# Interface Substitutions in a Minibinder for a Corynebacterium DUF222 Protein

The target was a DUF222 domain-containing protein from Corynebacterium.

Target sequence: MDNSVWATVGWTCPGILDETRTLAAVDHLVTYFADRSGHTGPRFTGSLFTALGGGGDRPETAHAFTSEDLVAVSTLSVDIAAEHALQLLGVVDNPAGESATAISRGSAGVRSSRDVPIDPVEVSRLLAQLPTDVGLVDATDGDLTTTDRLWREIRRKGLGPTRVSKLLSRKRPRLCPVIDRDVRNHLGHGKSRTDFFASLRTVLRDEATGLPAQLHQIRDLAVEESRRATWPAQTPVGDGLVANPAAQERIGRLSDLRVFDIVVWMAEQEARRGRR

Starting minibinder sequence: MSFWDRFFGGDEEELREIIRRATREELRRGYRVYRFAKISDDPKAAYERFKGTLSEPFYRYFDERFR

Predicted structure:
Amino acid sequence: MDNSVWATVGWTCPGILDETRTLAAVDHLVTYFADRSGHTGPRFTGSLFTALGGGGDRPETAHAFTSEDLVAVSTLSVDIAAEHALQLLGVVDNPAGESATAISRGSAGVRSSRDVPIDPVEVSRLLAQLPTDVGLVDATDGDLTTTDRLWREIRRKGLGPTRVSKLLSRKRPRLCPVIDRDVRNHLGHGKSRTDFFASLRTVLRDEATGLPAQLHQIRDLAVEESRRATWPAQTPVGDGLVANPAAQERIGRLSDLRVFDIVVWMAEQEARRGRR
Amino acid sequence: MSFWDRFFGGDEEELREIIRRATREELRRGYRVYRFAKISDDPKAAYERFKGTLSEPFYRYFDERFR
Repeated sequence: MDNSVWATVGWTCPGILDETRTLAAVDHLVTYFADRSGHTGPRFTGSLFTALGGGGDRPETAHAFTSEDLVAVSTLSVDIAAEHALQLLGVVDNPAGESATAISRGSAGVRSSRDVPIDPVEVSRLLAQLPTDVGLVDATDGDLTTTDRLWREIRRKGLGPTRVSKLLSRKRPRLCPVIDRDVRNHLGHGKSRTDFFASLRTVLRDEATGLPAQLHQIRDLAVEESRRATWPAQTPVGDGLVANPAAQERIGRLSDLRVFDIVVWMAEQEARRGRR
Repeated sequence: MSFWDRFFGGDEEELREIIRRATREELRRGYRVYRFAKISDDPKAAYERFKGTLSEPFYRYFDERFR
């Protein structure tokens, strides 16, 4: 315990990742991709985050944010304000007819450093420097530096760390983790002096912990069990869930980082329900 | 004590070794029993119905705990 890599980054190993909880972790992943009984949609909308619209890192769109990316982020229970959405999408106001030009011209020296819009050209330039096929475990320091620059280009008042992490994770799911508040708090990251990306990379790289292999096992078993969970007529509905016919593919597309986020998040939700 | 405390309780080091050495198929069988018992109104009865599908190490480990 005290010699674990988790402690070296100021974190606590999530209980769900203890090897004795492997079956529970698999069950969390299968459940996350199930539909509600009697409803037309998923019990957890975040199950669509990675796959919606074909994914945010597919070659056609890997270097620019799309409307599907913004909808995908909303499946994780956050919304991007319209002002920021339009900036990210590169759909700017008509400057000939808009007061922003007048404000800029009349107040340029006072407001320019505080109200700089997100520059979609710079966002695209930075995305083009980030590989789509490299996991965080293999990320170079240069990759993390570029990610930090991208983070700073997007980060604004009203577009905080949680939302930025979800935008980045949508575009680079192998490289950029979702940094959910419940997951961050579960790890104890608020007491860590190390950046979340660097801390998670350190844990992923530890051979004794073997976290990437563990995450692969959880995902692969959940994929197999989702194939079996396509028996809605035979599936008990005691907890109000039914099999989702697309679950096998959706689980199979998950990065290690998304598997980690989902199982820890689900364990926290279960723990909250048990605290009564 | 909940059914799940019994299912995962006991000698944690023994269970850890069983899981470490289990093949993917053995884990699948364990998962199936776990899932059906979890969603059942009577988890002990569900376990009894499906325990025969467990691999030998899982069967020995859990059968002692549910007798």

None of the binders was made or assayed, and all structures and binding outcomes are computed predictions.

## The central helices and their surroundings

The first step was G30A, and modelled binding moved sharply upward relative to the starting design. The start had no reliable bound structure, whereas the variant placed A30, in binder helix 3, in light contact with target L23. So small a contact suggests that the benefit came mainly from stabilizing the helix, which alanine does better than glycine. This variant became the reference, the best design so far, on which subsequent substitutions were made and judged.

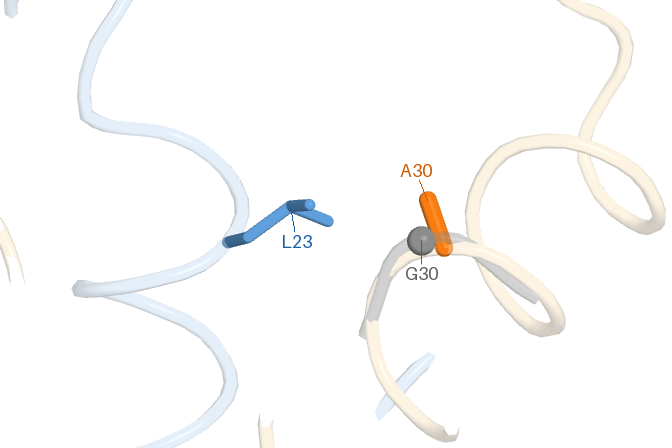
G30A beside target L23, with the old side chain in gray, the new one in orange and the target in blue. Dashes in these pictures mark polar contacts in a single prediction; the text follows the consensus of the predictions, so the two can differ.

With R28D engineered into it, the binder was predicted to be a far looser partner. Binder R28 had rested against target E224, and the variant could not be placed with confidence. Aspartate probably brought repulsion to an acidic site that had suited arginine, and the substitution was discarded.

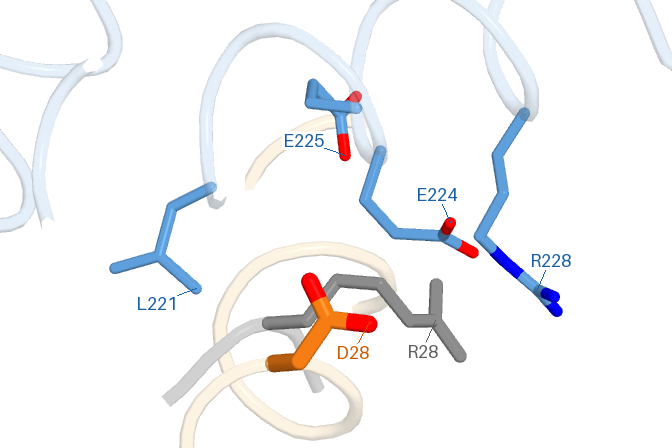
R28D with target L221, E224, E225 and R228.

For R20H with I39T, computed binding was much lower than for the reference, and no dependable complex emerged. Binder R20 had formed a salt bridge with target E19, while binder I39 had grazed target P236, V237 and G238. The shorter, mostly neutral histidine would be unlikely to keep that bridge, although threonine may have shared the blame. Neither was retained.

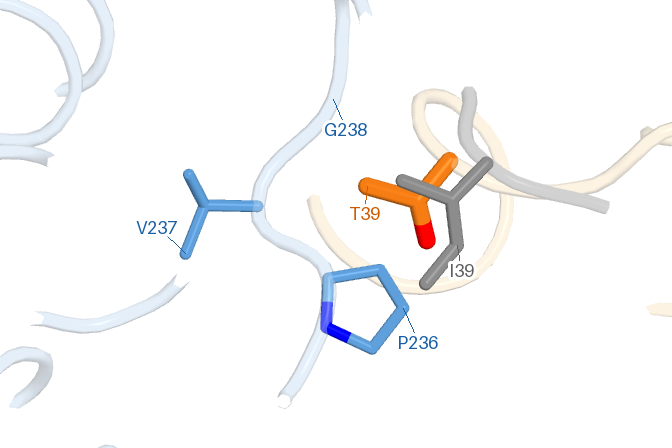
I39T, overlaid on the earlier design's pose, with target P236, V237 and G238.

When L15Y and A30E were introduced together, the reference remained the better predicted binder. Binder Y15 lay against target T20, as leucine had, and E30 pressed more closely on target L23 than alanine had. Binder D5 and Y34 gained contacts, while W4, F8 and I19 lost some. A charge against leucine may have been unfavorable, but its effect could not be separated from that of the bulkier tyrosine.

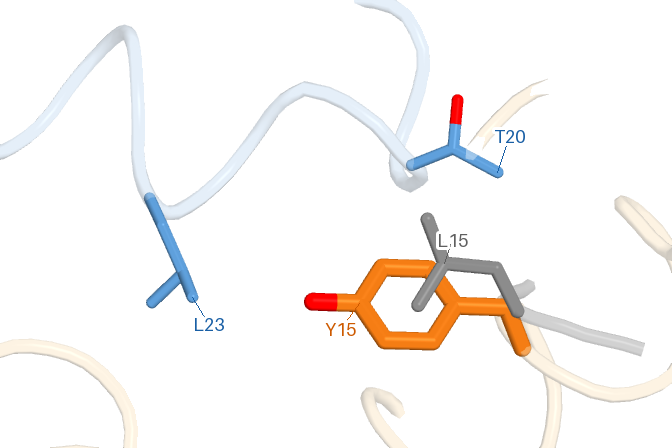
L15Y with target T20 and L23.

The pair F36E and F50Q was predicted to enhance affinity greatly over the reference. Neither position, in binder helices 3 and 4 respectively, touched the target consistently before or after, so contacts do not explain the gain. Exchanging hydrophobic rings for polar side chains may have favored the binder's own fold. Both substitutions joined G30A in the new reference.

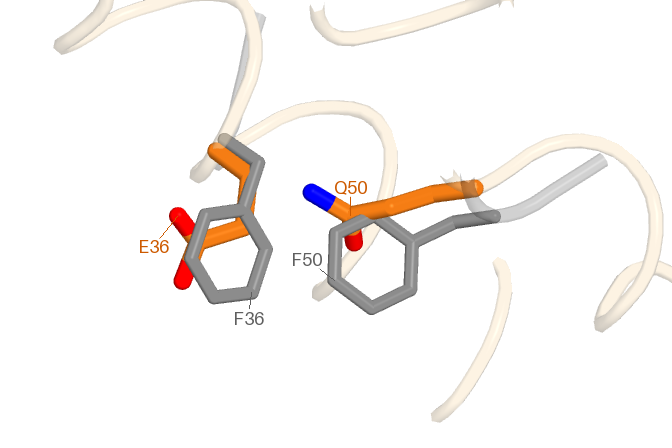
F36E and F50Q, with no target residue near enough to be drawn.

## The target's D220–E224 helix and D18–R21 loop

With this reference as the baseline, R24K plus A30K lowered predicted affinity severely and left the binding mode uncertain. Binder R24 had formed salt bridges with both target D220 and E224. Lysine keeps the charge but may span two carboxylates less well than arginine's broad guanidinium group. Alternatively, a long charged side chain may have fitted poorly where binder A30 had brushed target L23. The pair was dropped.

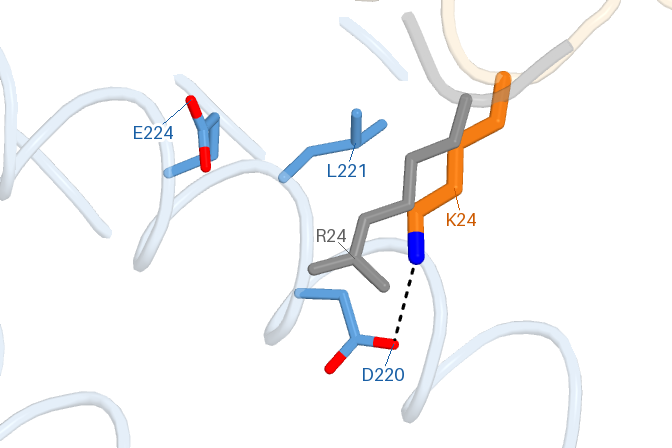
R24K with target D220, L221 and E224.

According to the model, binding after R20V and Y34F fell far below that of the reference. Binder V20 only grazed target E19, without arginine's salt bridge, and binder F34 lost tyrosine's slight contact with target D27. Binder E12 also left target T20, and a new bridge from binder R35 to target E225 did not compensate. Both replacements of R20 thus accompanied large losses, which suggests that its bridge mattered, though neither was tested alone.

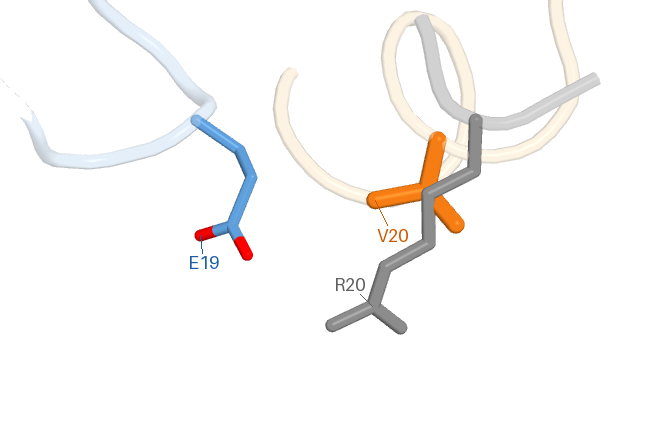
R20V beside target E19.

A binder carrying R24Q and K44R was expected to be a looser partner than the reference. Binder Q24 settled against target L221 and gave up both salt bridges, while position 44 had no lasting target contact with either side chain. Binder Y34 also replaced W4 against target L23 and A24. The missing charge at position 24 was the likelier cause, and the reference stood.

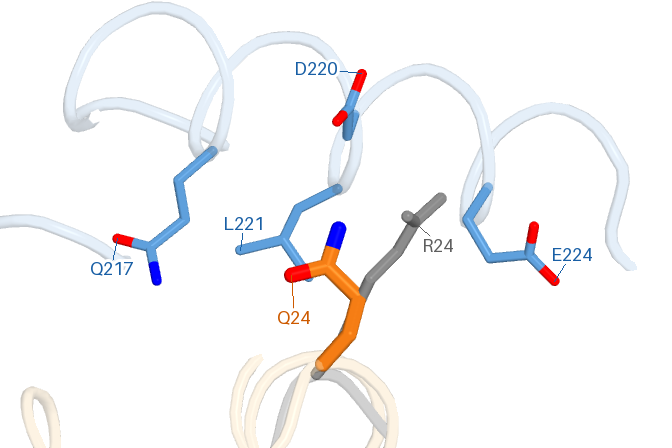
R24Q with target Q217, D220, L221 and E224.

For I19P with R24T, predicted binding was far lower, and no reliable complex was obtained. In the reference, binder I19 had leaned on target T20, and R24 had paired with target D220 and E224. Proline tends to disrupt helices and threonine cannot form salt bridges, so either could have been responsible.

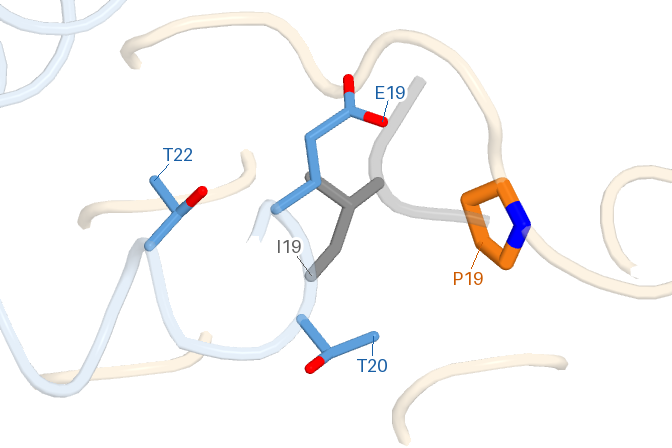
I19P, overlaid on the earlier design's pose, with target E19, T20 and T22.

When R16D and L27F were applied, the reference stayed much the better binder in the model, which could not place the variant confidently. Binder R16 had bridged to target D18 and lain along E19 and T20, while binder L27 had met target L221. Aspartate may have been repelled by the acidic loop, or phenylalanine may have crowded a site suited to leucine.

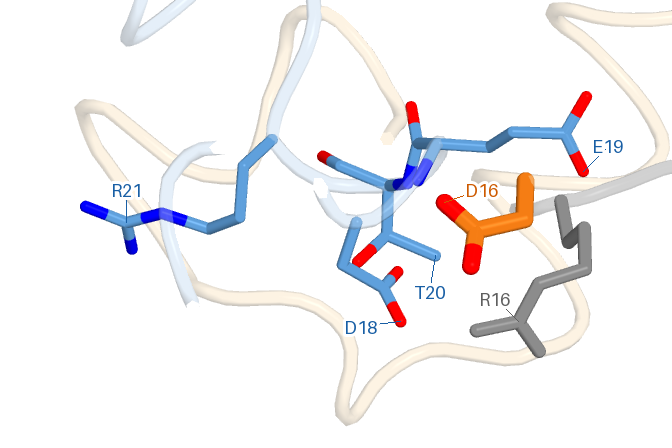
R16D, overlaid on the earlier design's pose, with target D18, E19, T20 and R21.

R24E alone was predicted to reduce affinity greatly compared with the reference. The bridges to target D220 and E224 gave way to a carboxylate close to the like charge of D220. Binder W4 and Y31 also lost packing on target L23, although binder R35 reached target W231. This step isolated position 24, and all the variants there were consistent with a preference for arginine facing the two acids.

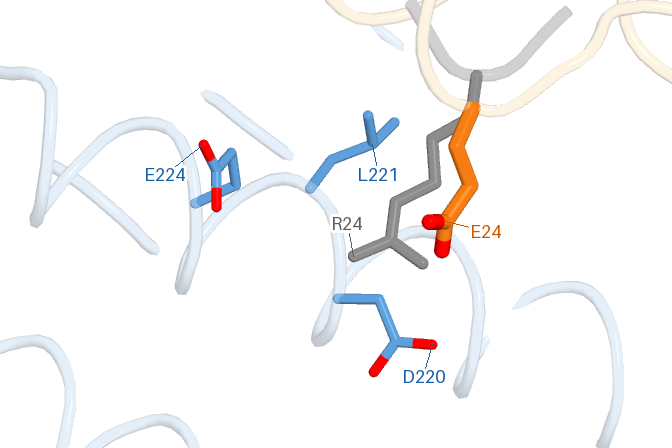
R24E with target D220, L221 and E224.

Against the same baseline, E12D lowered computed affinity. Binder E12 had packed against target T20 despite lying near the negative charge of target D18, whereas D12 scarcely reached T20. The extra methylene group of glutamate probably supplied useful packing, which a new contact between binder I19 and target T22 did not replace. Glutamate was kept.

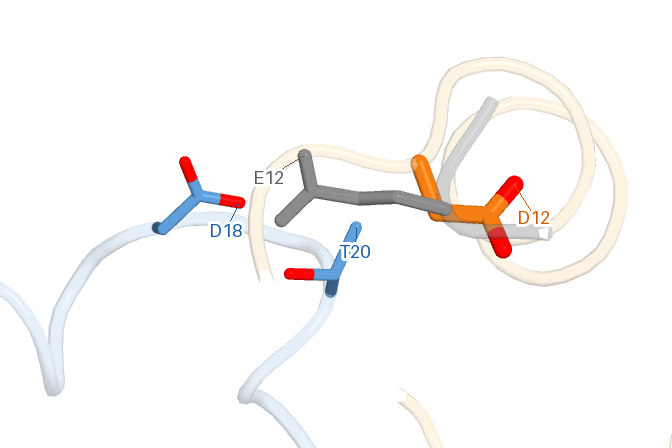
E12D with target D18 and T20.

## The surface around target D27

After Y31H and Y34H, modelled binding dropped steeply from the reference, and the bound arrangement became uncertain. Binder Y31 had nestled against target L23, V26, D27, V30 and E225 and formed a hydrogen bond to D27, which binder Y34 only brushed. Histidine is smaller and more polar, so poorer filling of the Y31 site is a plausible explanation, though the two substitutions were not separated.

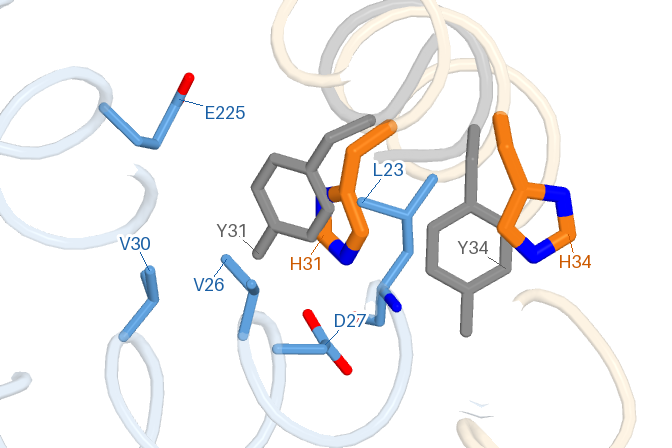
Y31H and Y34H, overlaid on the earlier design's pose, with target L23, V26, D27, V30 and E225.

Engineering in Y31K and I39Y gave a predicted partner far looser than the reference, again without a dependable placement. Lysine might have complemented target D27, but it lacks the ring that had covered the neighboring hydrophobic residues. Tyrosine may also have been too large where binder I39 had rested on target P236 and V237.

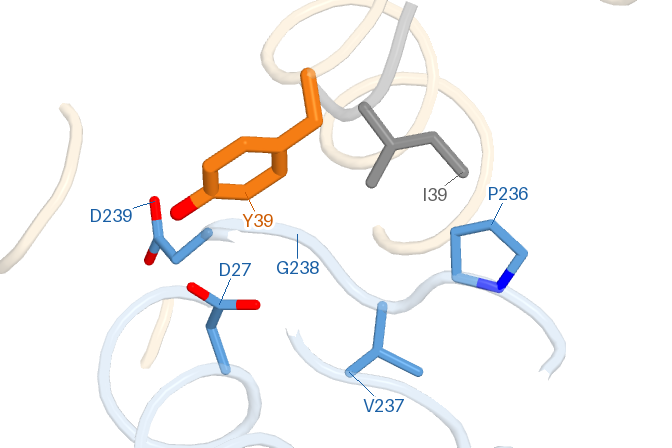
I39Y, overlaid on the earlier design's pose, with target D27 and P236 through D239.

For K38H, computed binding was much lower, and the reference was retained. The salt bridge from binder K38 to target D27 dwindled to a faint contact, presumably because histidine lacks lysine's reach and dependable charge. Binder Y31 and R35 also lost packing on target V30 and V237 respectively, while binder Y34 gained it on target L23.

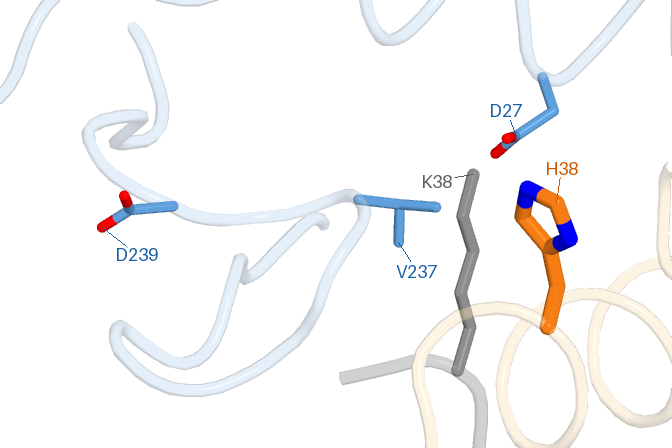
K38H with target D27, V237 and D239.

## Binder helices 1 and 2 near target R21

When W4D was introduced, the reference was predicted to be outperformed by a wide margin. Binder W4 had covered target R21, L23 and A24, whereas D4 lay near the like charge of target E270, an exchange that does not itself explain the gain. Elsewhere, binder D5 formed a salt bridge with target R21, binder F8 packed against that same arginine, and binder L27 reached target Q217, although packing on target V30 and V237 was lost. Removing the bulky indole may have let the binder seat itself better. The variant became the reference.

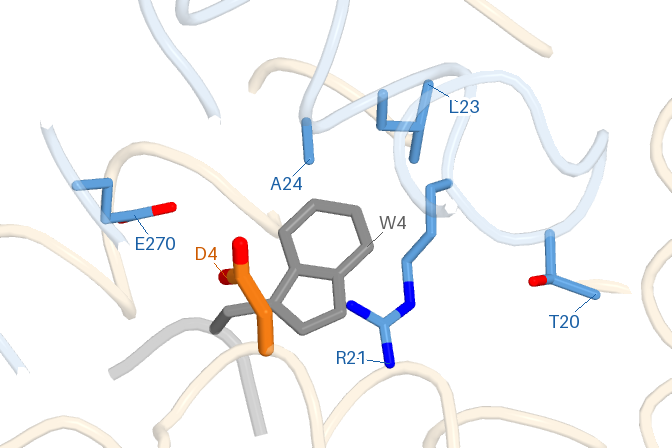
W4D with target T20, R21, L23, A24 and E270.

R16S was predicted to leave affinity roughly at the level of this reference, and it was not adopted. Serine gave up the bridge to target D18 and only skimmed target E19 and T20. Binder D5 lost its bridge too, but new packing by binder F8 on target T20 and A24, and by binder I19 on target E19, may have compensated. The earlier loss with R16D and L27F therefore probably involved more than a missing salt bridge, although the reference had changed in between.

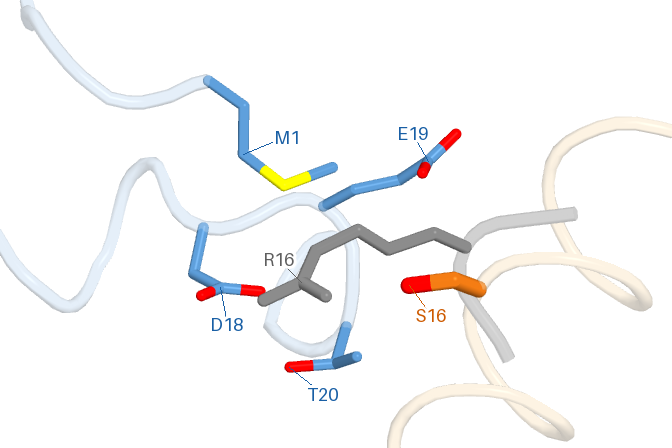
R16S with target M1, D18, E19 and T20.

## The interface as a whole

The best design overall carried W4D, G30A, F36E and F50Q. It had a confidently modelled interface and was predicted to bind far better than the start.

Final sequence: MSFDDRFFGGDEEELREIIRRATREELRRAYRVYREAKISDDPKAAYERQKGTLSEPFYRYFDERFR

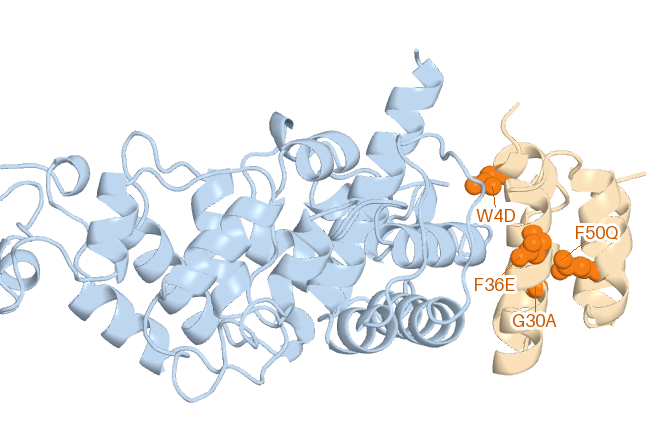
The final complex, with the target in pale blue, the binder in pale orange and side chains that differ from the start as orange spheres.

The predictions favored a binder that met this acidic surface with long, positively charged side chains, chiefly from helix 3. In the final model, binder R24, R28 and R32 paired with the target's E224 and E225 patch, R35 with target D27, and R20 with target E19, while K38 had switched from target D27 to E270. Single substitutions supported R24, R28 and K38 most directly, whereas R16 could be exchanged for serine.

Among these charges, the models favored tyrosine at binder position 31, against target L23, V26 and D27, and aliphatic residues at 19, 27 and 39, although this evidence came from paired substitutions. They also preferred alanine at 30, glutamate over aspartate at 12, aspartate over tryptophan at 4, and the polar pair E36 and Q50 away from the interface. The changes to avoid, on these predictions, were acidic residues at binder positions 24 and 28, histidine at 38 and, less certainly, long charged side chains at 30, proline within helix 2 and the loss of R20 or Y31.